Q: The target is an outer membrane beta-barrel protein from Hufsiella arboris: MKNLLVLFVFFALSGNLAFSQSRGGSSYSTAAGLRVDFGTGWTGVGPNIKHFFNSHDAIDASLLFYDHAIGIGGEYQYNGPITGAAGLKWYAGLGPQIVFATWENGPTYLYLNPVVGLDYKITGAPIDLAFDWRPAFRLTQGTDFTAGRFGLSARFTF
The starting design is a 64-residue minibinder: SEEEKKANIAFLKFYLDILDVAEDMMVEEKKRAGDPEGVKKARKLFKSLKKLARAALEYVEAQN

Structure prediction before any mutation:
Amino acid sequence: MKNLLVLFVFFALSGNLAFSQSRGGSSYSTAAGLRVDFGTGWTGVGPNIKHFFNSHDAIDASLLFYDHAIGIGGEYQYNGPITGAAGLKWYAGLGPQIVFATWENGPTYLYLNPVVGLDYKITGAPIDLAFDWRPAFRLTQGTDFTAGRFGLSARFTF
Amino acid sequence: SEEEKKANIAFLKFYLDILDVAEDMMVEEKKRAGDPEGVKKARKLFKSLKKLARAALEYVEAQN
């Protein structure tokens, strides 16, 4: 199940990239709202912000609350248009996340998160929806890799 | 165009399906933790997110 979902996402994104042509720049500069981080392991929810410095380059940052941890993360993303799908962009990126256990003497983890996803801005409304695959490479407290991590974002655009 | 509309509809339907998966996962975590208030909050959050995504889908379906 997990491996099939990952392969489907990669195939779908690869196919879309093969048809991609530039249609112009970003339809918004900043969006803020919520991210739900789910999949293998824990589900987290919290505030999220994405900001474009130009038509392609963006920073995406989140503060995520899990049952027994808080995650603070940020990532650089390169965003590109999808020809034939107005309002949709693909993105790929990389960034760190620090996860703090919330119990006494609990560990702190440092993660590296590559990411690929789709960003959909609703034309005529200040609403942005996104879905991504964001695997987690744990770099501290021993190394580990969790492939089945995904995110959904819903944001208000400025 | 009709092709752009079809692609946007496909994404929104997929997004709604993934919201259902994420909701189920969060609810099961809260149940395992013995947290009925957490289940209630999770259901309310995803109800709102799905309502927003469905509104977006209806808007796109109504475009010419």
């Amino acid at each position: 199940m997990k491996n099939l979902l990952v392969l489907f996402v990669f195939f779908a994104l690869s196919g879309n990239l093969a048809f991609s042509q530039s249609r112009g720049g970003s339809s918004y500069s900043t969006a803020a709202g919520l991210r739900v981080d789910f999949g293998t392991g824990w589900t987290g929810v919290g505030p999220n912000i994405k900001h474009f410095f130009n038509s392609h380059d963006a920073i995406d940052a989140s503060l995520l609350f899990y049952d027994h941890a808080i995650g603070i993360g940020g990532e650089y993303q390169y965003n590109g248009p999808i020809t034939g799908a107005a309002g949709l962009k693909w993105y790929a990126g990389l960034g760190p996340q620090i996860v703090f256990a919330t119990w006494e003497n609990g560990p702190t983890y440092l993660y590296l998160n590559p990411v690929v996803g789709l960003d959909y801005k609703i034309t005529g409304a200040p609403i942005d929806l996104a879905f991504d695959w964001r695997p987690a490479f744990r770099l501290t407290q021993g190394t580990d890799f969790t492939a089945g991590r995904f995110g959904l974002s819903a944001r208000f655009t400025f | 165009s009709e092709e752009e509309k079809k692609a946007n509809i496909a994404f929104l339907k997929f997004y709604l399906d993934i919201l259902d998966v994420a909701e189920d996962m969060m609810v099961e975590e809260k149940k395992r933790a013995g947290d009925p208030e957490g289940v209630k909050k999770a259901r309310k959050l995803f109800k709102s997110l799905k309502k927003l995504a469905r509104a977006a889908l209806e808007y796109v379906e109504a475009q010419n």
How does it sit?

A: Every effect described here rests on a prediction of the interface, so structures and outcomes alike are computed, not measured. Two binder helices lie against the target's largely hydrophobic strands. The first runs from the target loop at Gly84, across Tyr120, Phe131, Leu152 and Phe38, to Thr43 and Asp67. The second touches target Val45, Val36, Ile127 and Ile122.

Q: Is editing binder Glu61 to Lys expected to keep, gain or lose binding?

A: It is likely to gain binding, and this mutant becomes the parent sequence. Neither residue at this second-helix position touches the target steadily, so the effect may be indirect. Nearby, binder Gln63 gains a hydrogen bond to the backbone of target Thr123.

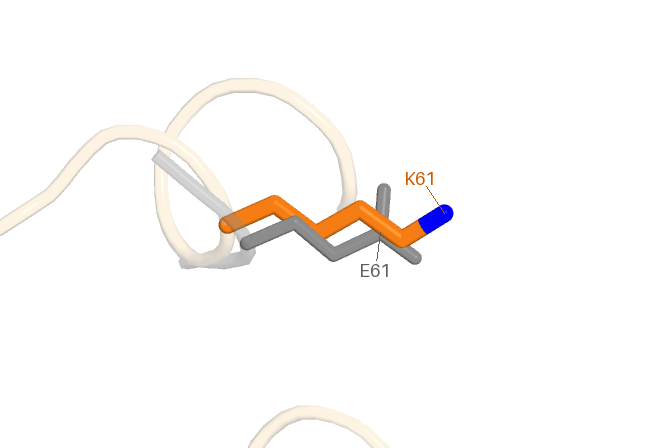
Glu61 to Lys, with no target residue near enough to draw; close-ups show old side chains gray, new ones orange and target residues blue. These views use one predicted model apiece and draw its polar contacts as dashes; only those that persist from model to model count as bonds in the text.

Q: How does Tyr15 to Arg with Val60 to His fare?

A: Far worse, with no reliable binding arrangement predicted. In the parent sequence, Tyr15 rests on target Leu129, Ala130 and Leu152 and hydrogen-bonds to the Ser153 backbone, while Val60 only grazes target Tyr120. Burying arginine's charge is a plausible cause, though the edits are not separated.

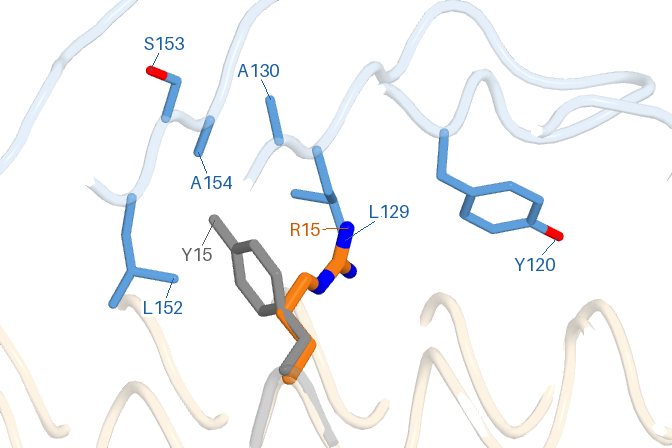
Tyr15 to Arg, overlaid on the parent pose, near target Leu129, Ala130, Leu152 and Ser153.

Q: Would Leu19 to His with Ala56 to Glu be an improvement?

A: No, a large predicted setback, leaving the placement uncertain. Leu19 lies against target Leu152, and Ala56 against target Ile122. Both edits bring polar groups to greasy surfaces, where shedding water is costly.

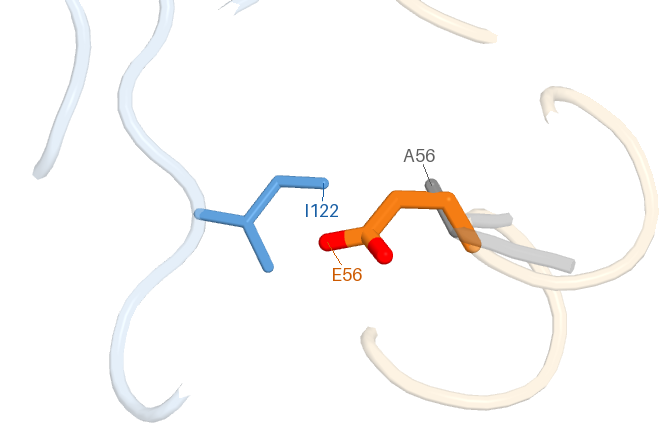
Ala56 to Glu, overlaid on the parent pose, beside target Ile122.

Q: Does Glu3 to Tyr with Tyr59 to Trp improve binding?

A: No, predicted binding declines sharply. Position 3 skims target Gly84 either way. Trp59 keeps tyrosine's hydrogen bond to the backbone of target Thr123 but loses its packing on Ile122. Binder Ala7 and Gln63 also lose their contacts, suggesting that the fit shifts.

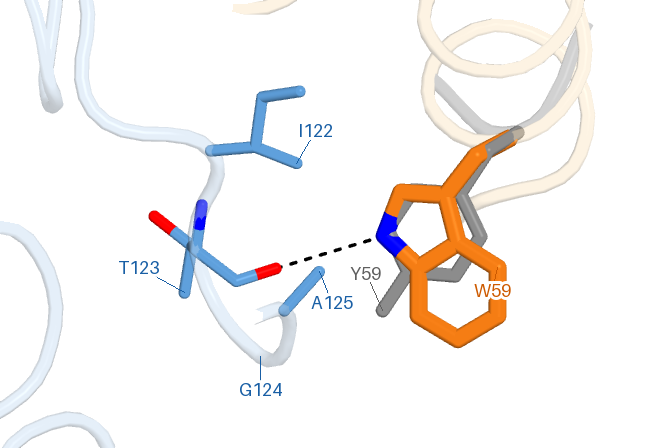
Tyr59 to Trp beside target Ile122, Thr123, Gly124 and Ala125.

Q: What is expected of Leu19 to Trp with Gln63 to His?

A: It is likely to lose much binding. Trp19 keeps target Leu152 and adds Val36, but His63 drops the bond to target Thr123. Binder Tyr59 switches its bond to target Gly124, and binder Leu52 leaves target Ile127. Despite new contacts elsewhere, the second helix may be less well seated.

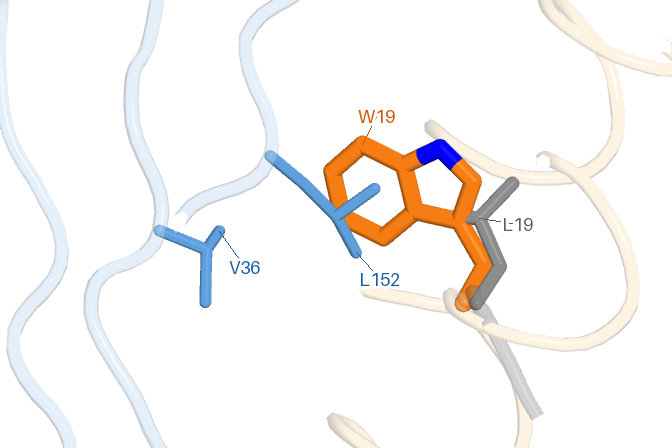
Leu19 to Trp beside target Val36 and Leu152.

Q: How does Glu29 to Phe compare with the parent sequence?

A: It is predicted to fare far worse, without a dependable pose. Glu29, late in the first helix, lies against target Trp42 and hydrogen-bonds to both backbone and side chain of Thr43. Phenylalanine cannot make those bonds, which probably matter more than removing the like charge near target Asp67.

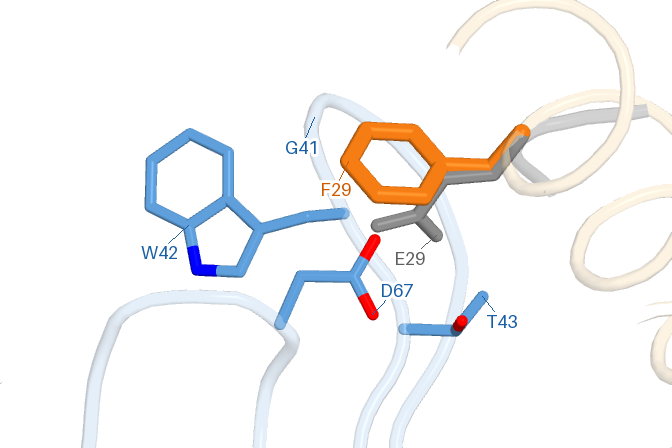
Glu29 to Phe, overlaid on the parent pose, near target Trp42, Thr43 and Asp67.

Q: Would switching to Glu4 to Gln with Tyr15 to Met help?

A: No, the prediction is a major setback, with no clear docking position. Glu4 sits against target Gly84 and Ala85. Methionine is hydrophobic but lacks Tyr15's ring and hydroxyl, so greasiness alone may not suffice there, although Gln4 could contribute.

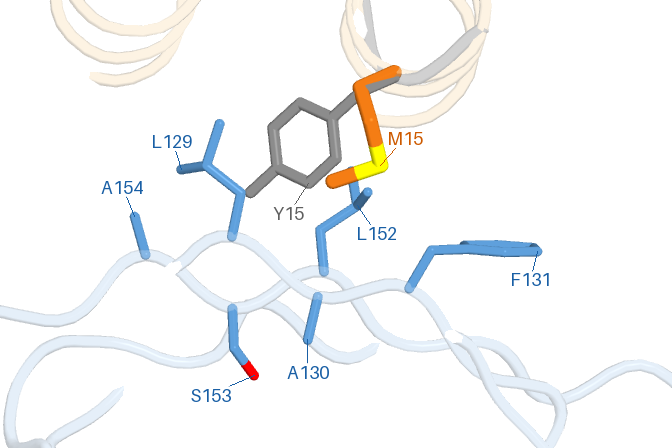
Tyr15 to Met, overlaid on the parent pose, near target Leu129, Ala130, Leu152 and Ser153.

Q: Is binding better with Phe14 to Tyr?

A: No, predicted binding is on a par. This first-helix ring trades target Phe131 for target Phe10, perhaps replacing one aromatic contact with a comparable one.

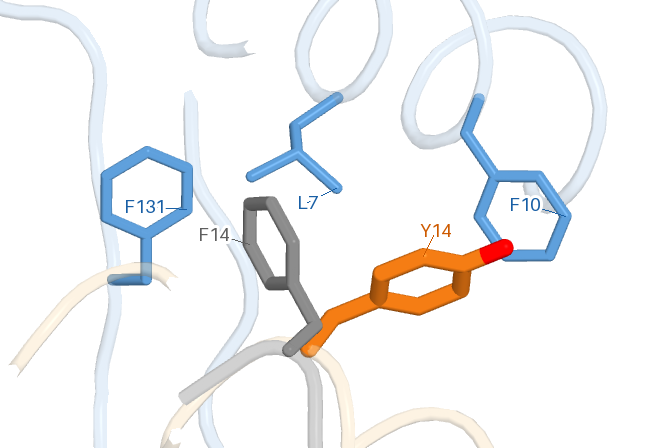
Phe14 to Tyr with target Leu7, Phe10 and Phe131.

Q: Should Glu4 to Ala with Phe11 to Tyr keep, gain or lose binding?

A: A heavy loss is likely, and no trustworthy pose emerges. Binder Phe11 nestles among target Leu88, Leu118 and Tyr120, where an added hydroxyl might be buried without a partner. Trimming Glu4 beside target Gly84 and Ala85 may also matter.

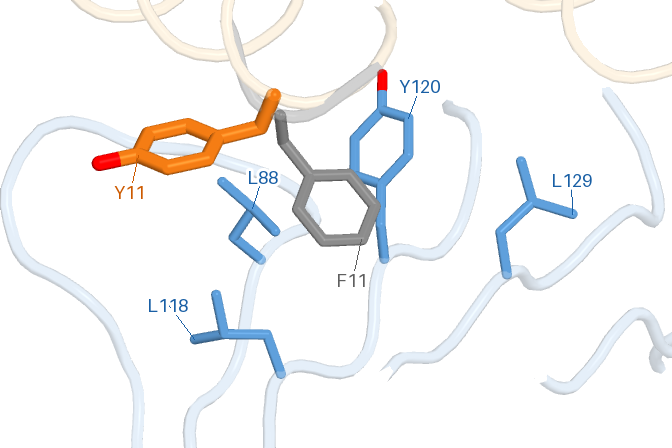
Phe11 to Tyr, overlaid on the parent pose, among target Leu88, Leu118, Tyr120 and Leu129.

Q: How does Glu3 to Gln with Ala33 to Ser fare?

A: Better in the prediction, and both edits enter the parent sequence. Gln3 brushes target Gly84 as glutamate did, and Ser33 just reaches target Asp67, where alanine had no steady contact. Such faint contacts do not explain the gain.

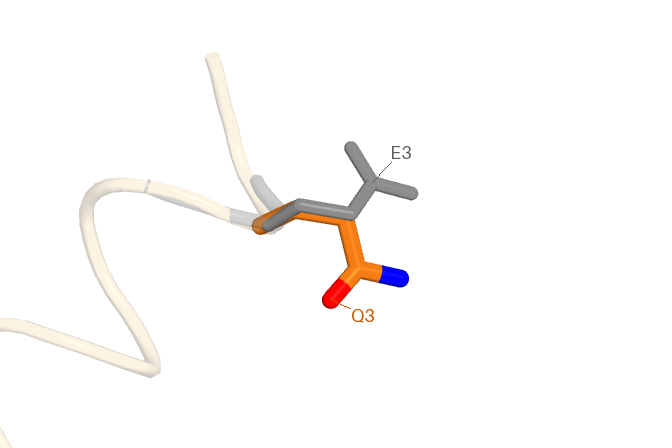
Glu3 to Gln, with no target residue near enough to draw.

Q: Would Asn8 to Gly with Ile18 to Ala be a step forward?

A: Yes, a predicted improvement, and both are carried forward. Gly8 gives up asparagine's hydrogen bond to the backbone of target Ala86 and now only grazes Tyr120. Ala18 keeps target Phe131 and Leu152 but loses Phe38. Meanwhile, binder Glu4 gains a backbone-to-backbone bond with target Gly84, and binder Phe11 reaches target Ala130. Smaller side chains may let the first helix settle closer.

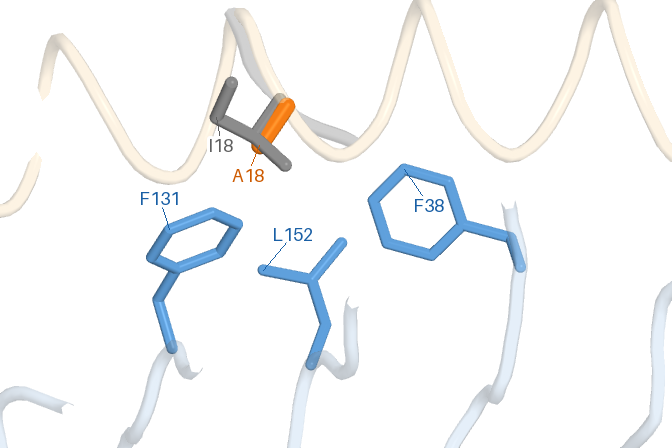
Ile18 to Ala beside target Phe38, Phe131 and Leu152.

Q: Does Leu45 to Trp with Val60 to Phe strengthen binding?

A: No, modelled binding falls steeply and the pose becomes uncertain. On the second helix, Leu45 meets target Val45, and Val60 now meets target Tyr120. Either large ring could crowd the interface.

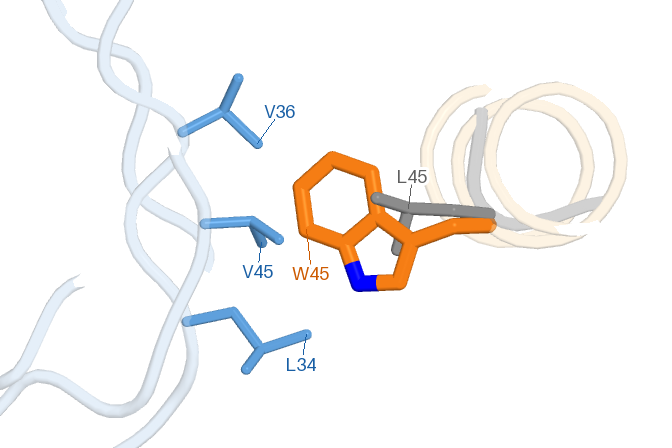
Leu45 to Trp, overlaid on the parent pose, near target Leu34, Val36 and Val45.

Q: What is the expectation for Phe14 to Leu?

A: It is likely to keep binding about as it is. Leucine still contacts target Phe131, which binder Phe11 now also reaches. A ring seems unnecessary here.

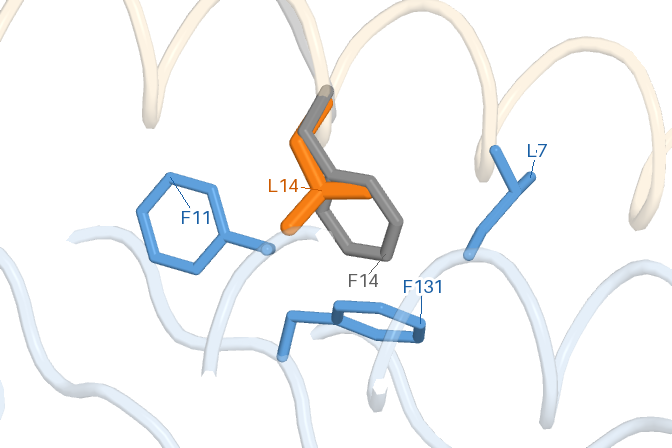
Phe14 to Leu, with the parent overlaid on the new pose, near target Leu7, Phe11 and Phe131.

Q: How does Leu12 to Trp with Met26 to Val compare?

A: It is predicted to fare much worse, with no settled placement. Leu12 lies against target Tyr120, and Met26 against target Thr43. Tryptophan may be too bulky, or valine too short and less suited to a helix.

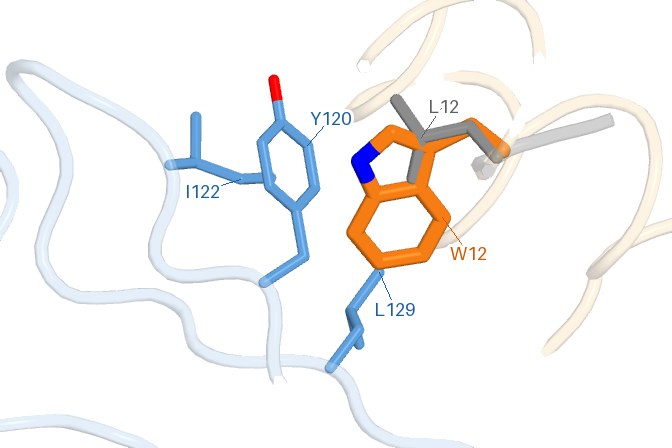
Leu12 to Trp, overlaid on the parent pose, near target Tyr120, Ile122 and Leu129.

Q: Would Phe14 to Trp improve on the parent sequence?

A: No, it is a lateral change in the prediction. Tryptophan also rests on target Phe131. With tyrosine and leucine tolerated too, this position appears to have room to spare.

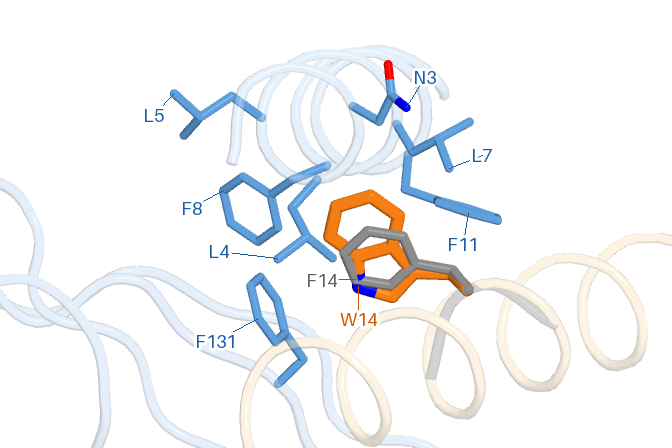
Phe14 to Trp, with the parent overlaid on the new pose, near target Leu7, Phe8, Phe11 and Phe131.

Q: Does Val60 to Thr improve binding?

A: No, computed binding is about level. Valine's packing on target Tyr120 gives way to light touches on Tyr120 and Ile122. Threonine's similar size and branching may be enough.

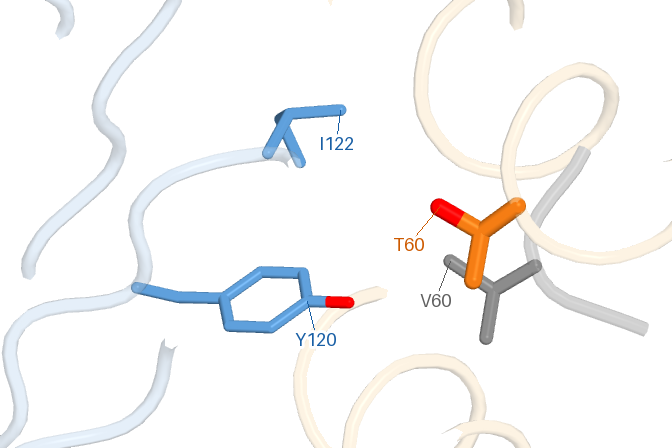
Val60 to Thr beside target Tyr120 and Ile122.

Q: Is Glu4 to Val with Met26 to Phe expected to gain or lose?

A: It is likely to hold steady. Val4 keeps target Ala85 and Ala86 but loses Gly84, including the backbone bond. Phe26 extends from target Thr43 to Val36, Gly44 and Val45, and binder Ser33 bonds to target Asp67. Gains and losses may cancel.

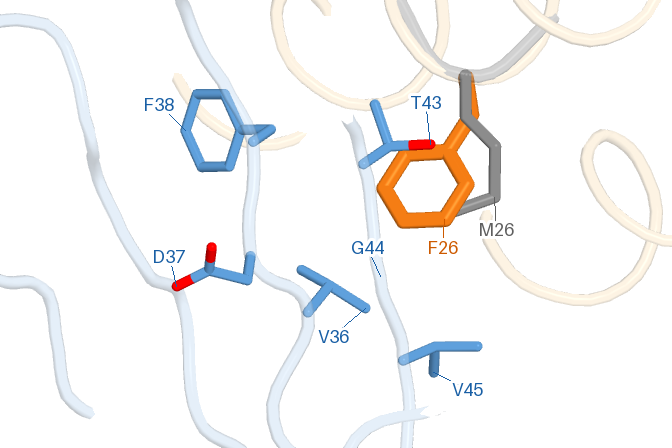
Met26 to Phe near target Val36, Thr43, Gly44 and Val45.

Q: How does Tyr15 to Gln with Met25 to Phe fare?

A: Far worse, as modelled. Gln15 bonds to the backbone of target Ala130 but gives up tyrosine's packing and its bond to Ser153. Binder Tyr59 also loses its bond to target Thr123. Phe25 keeps methionine's contacts with target Phe38 and Gly39, so suspicion falls mainly on position 15.

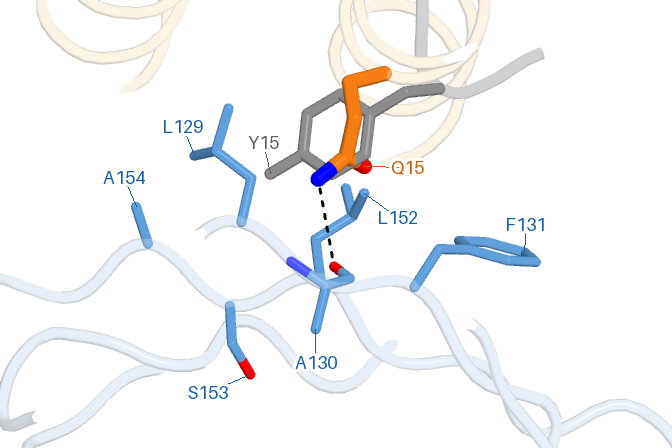
Tyr15 to Gln near target Leu129, Ala130, Leu152 and Ser153.

Q: Would adopting Met25 to Asp with Glu29 to Gln help?

A: No, the predicted change is lateral. Asp25 stays on target Phe38 and bonds to the Gly39 backbone. Gln29 keeps glutamate's bonds to target Thr43 and replaces the like-charge encounter with Asp67 by a hydrogen bond. Position 29 therefore seems to need hydrogen bonding more than charge.

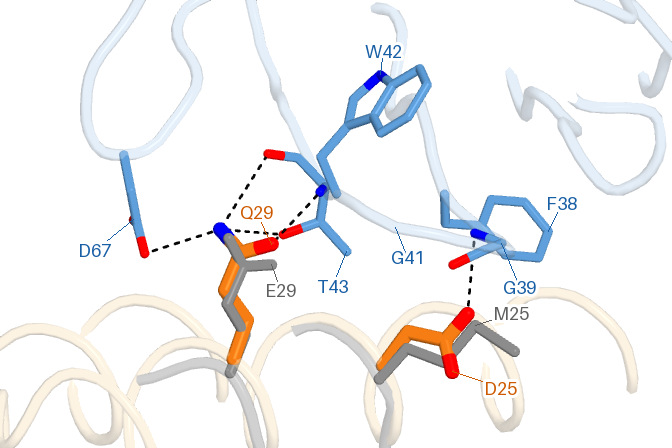
Glu29 to Gln and Met25 to Asp near target Phe38, Gly39, Trp42, Thr43 and Asp67.

Q: Which design comes out best?

A: The one carrying Glu3 to Gln, Asn8 to Gly, Ile18 to Ala, Ala33 to Ser and Glu61 to Lys. It is predicted to bind far better than the start, with a confidently modelled interface.
Its sequence is: SEQEKKAGIAFLKFYLDALDVAEDMMVEEKKRSGDPEGVKKARKLFKSLKKLARAALEYVKAQN

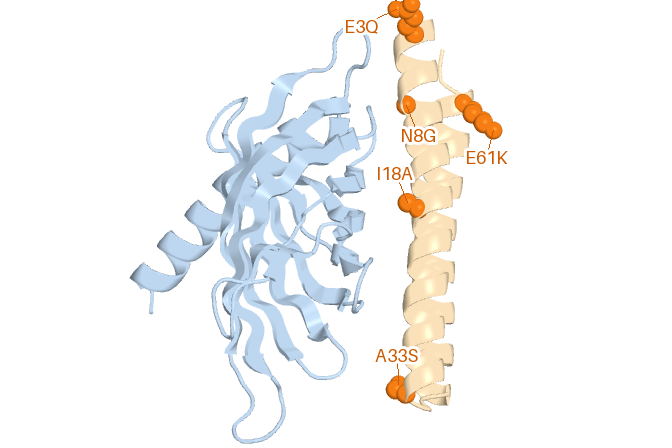
The final complex, with the target pale blue, the binder pale orange and side chains that differ from the start as orange spheres.

Q: What does this target want from a binder?

A: The predictions favor a closely fitting hydrophobic face with hydrogen bonds at its ends. On the first helix, they favor Phe11 against target Leu88, Leu118 and Tyr120, and Tyr15 against target Leu129 and Leu152, bonded to Ser153. Leucines at 12 and 19 flank these, with small residues at 8 and 18. Position 29 suits Glu or Gln bonded to target Thr43, beside binder Lys30's salt bridge to target Asp67. At the other end, binder Tyr59 and Gln63 hold the backbone of target Thr123, and Lys is preferred to Glu at 61. Position 14 accepts varied large side chains, and 60 accepts Val or Thr.

The predictions disfavor Phe at 29 and, less certainly because those edits came in pairs, replacing Tyr15, adding polar groups at 11, 19 or 56, and placing bulkier rings at 12, 19, 45, 59 or 60.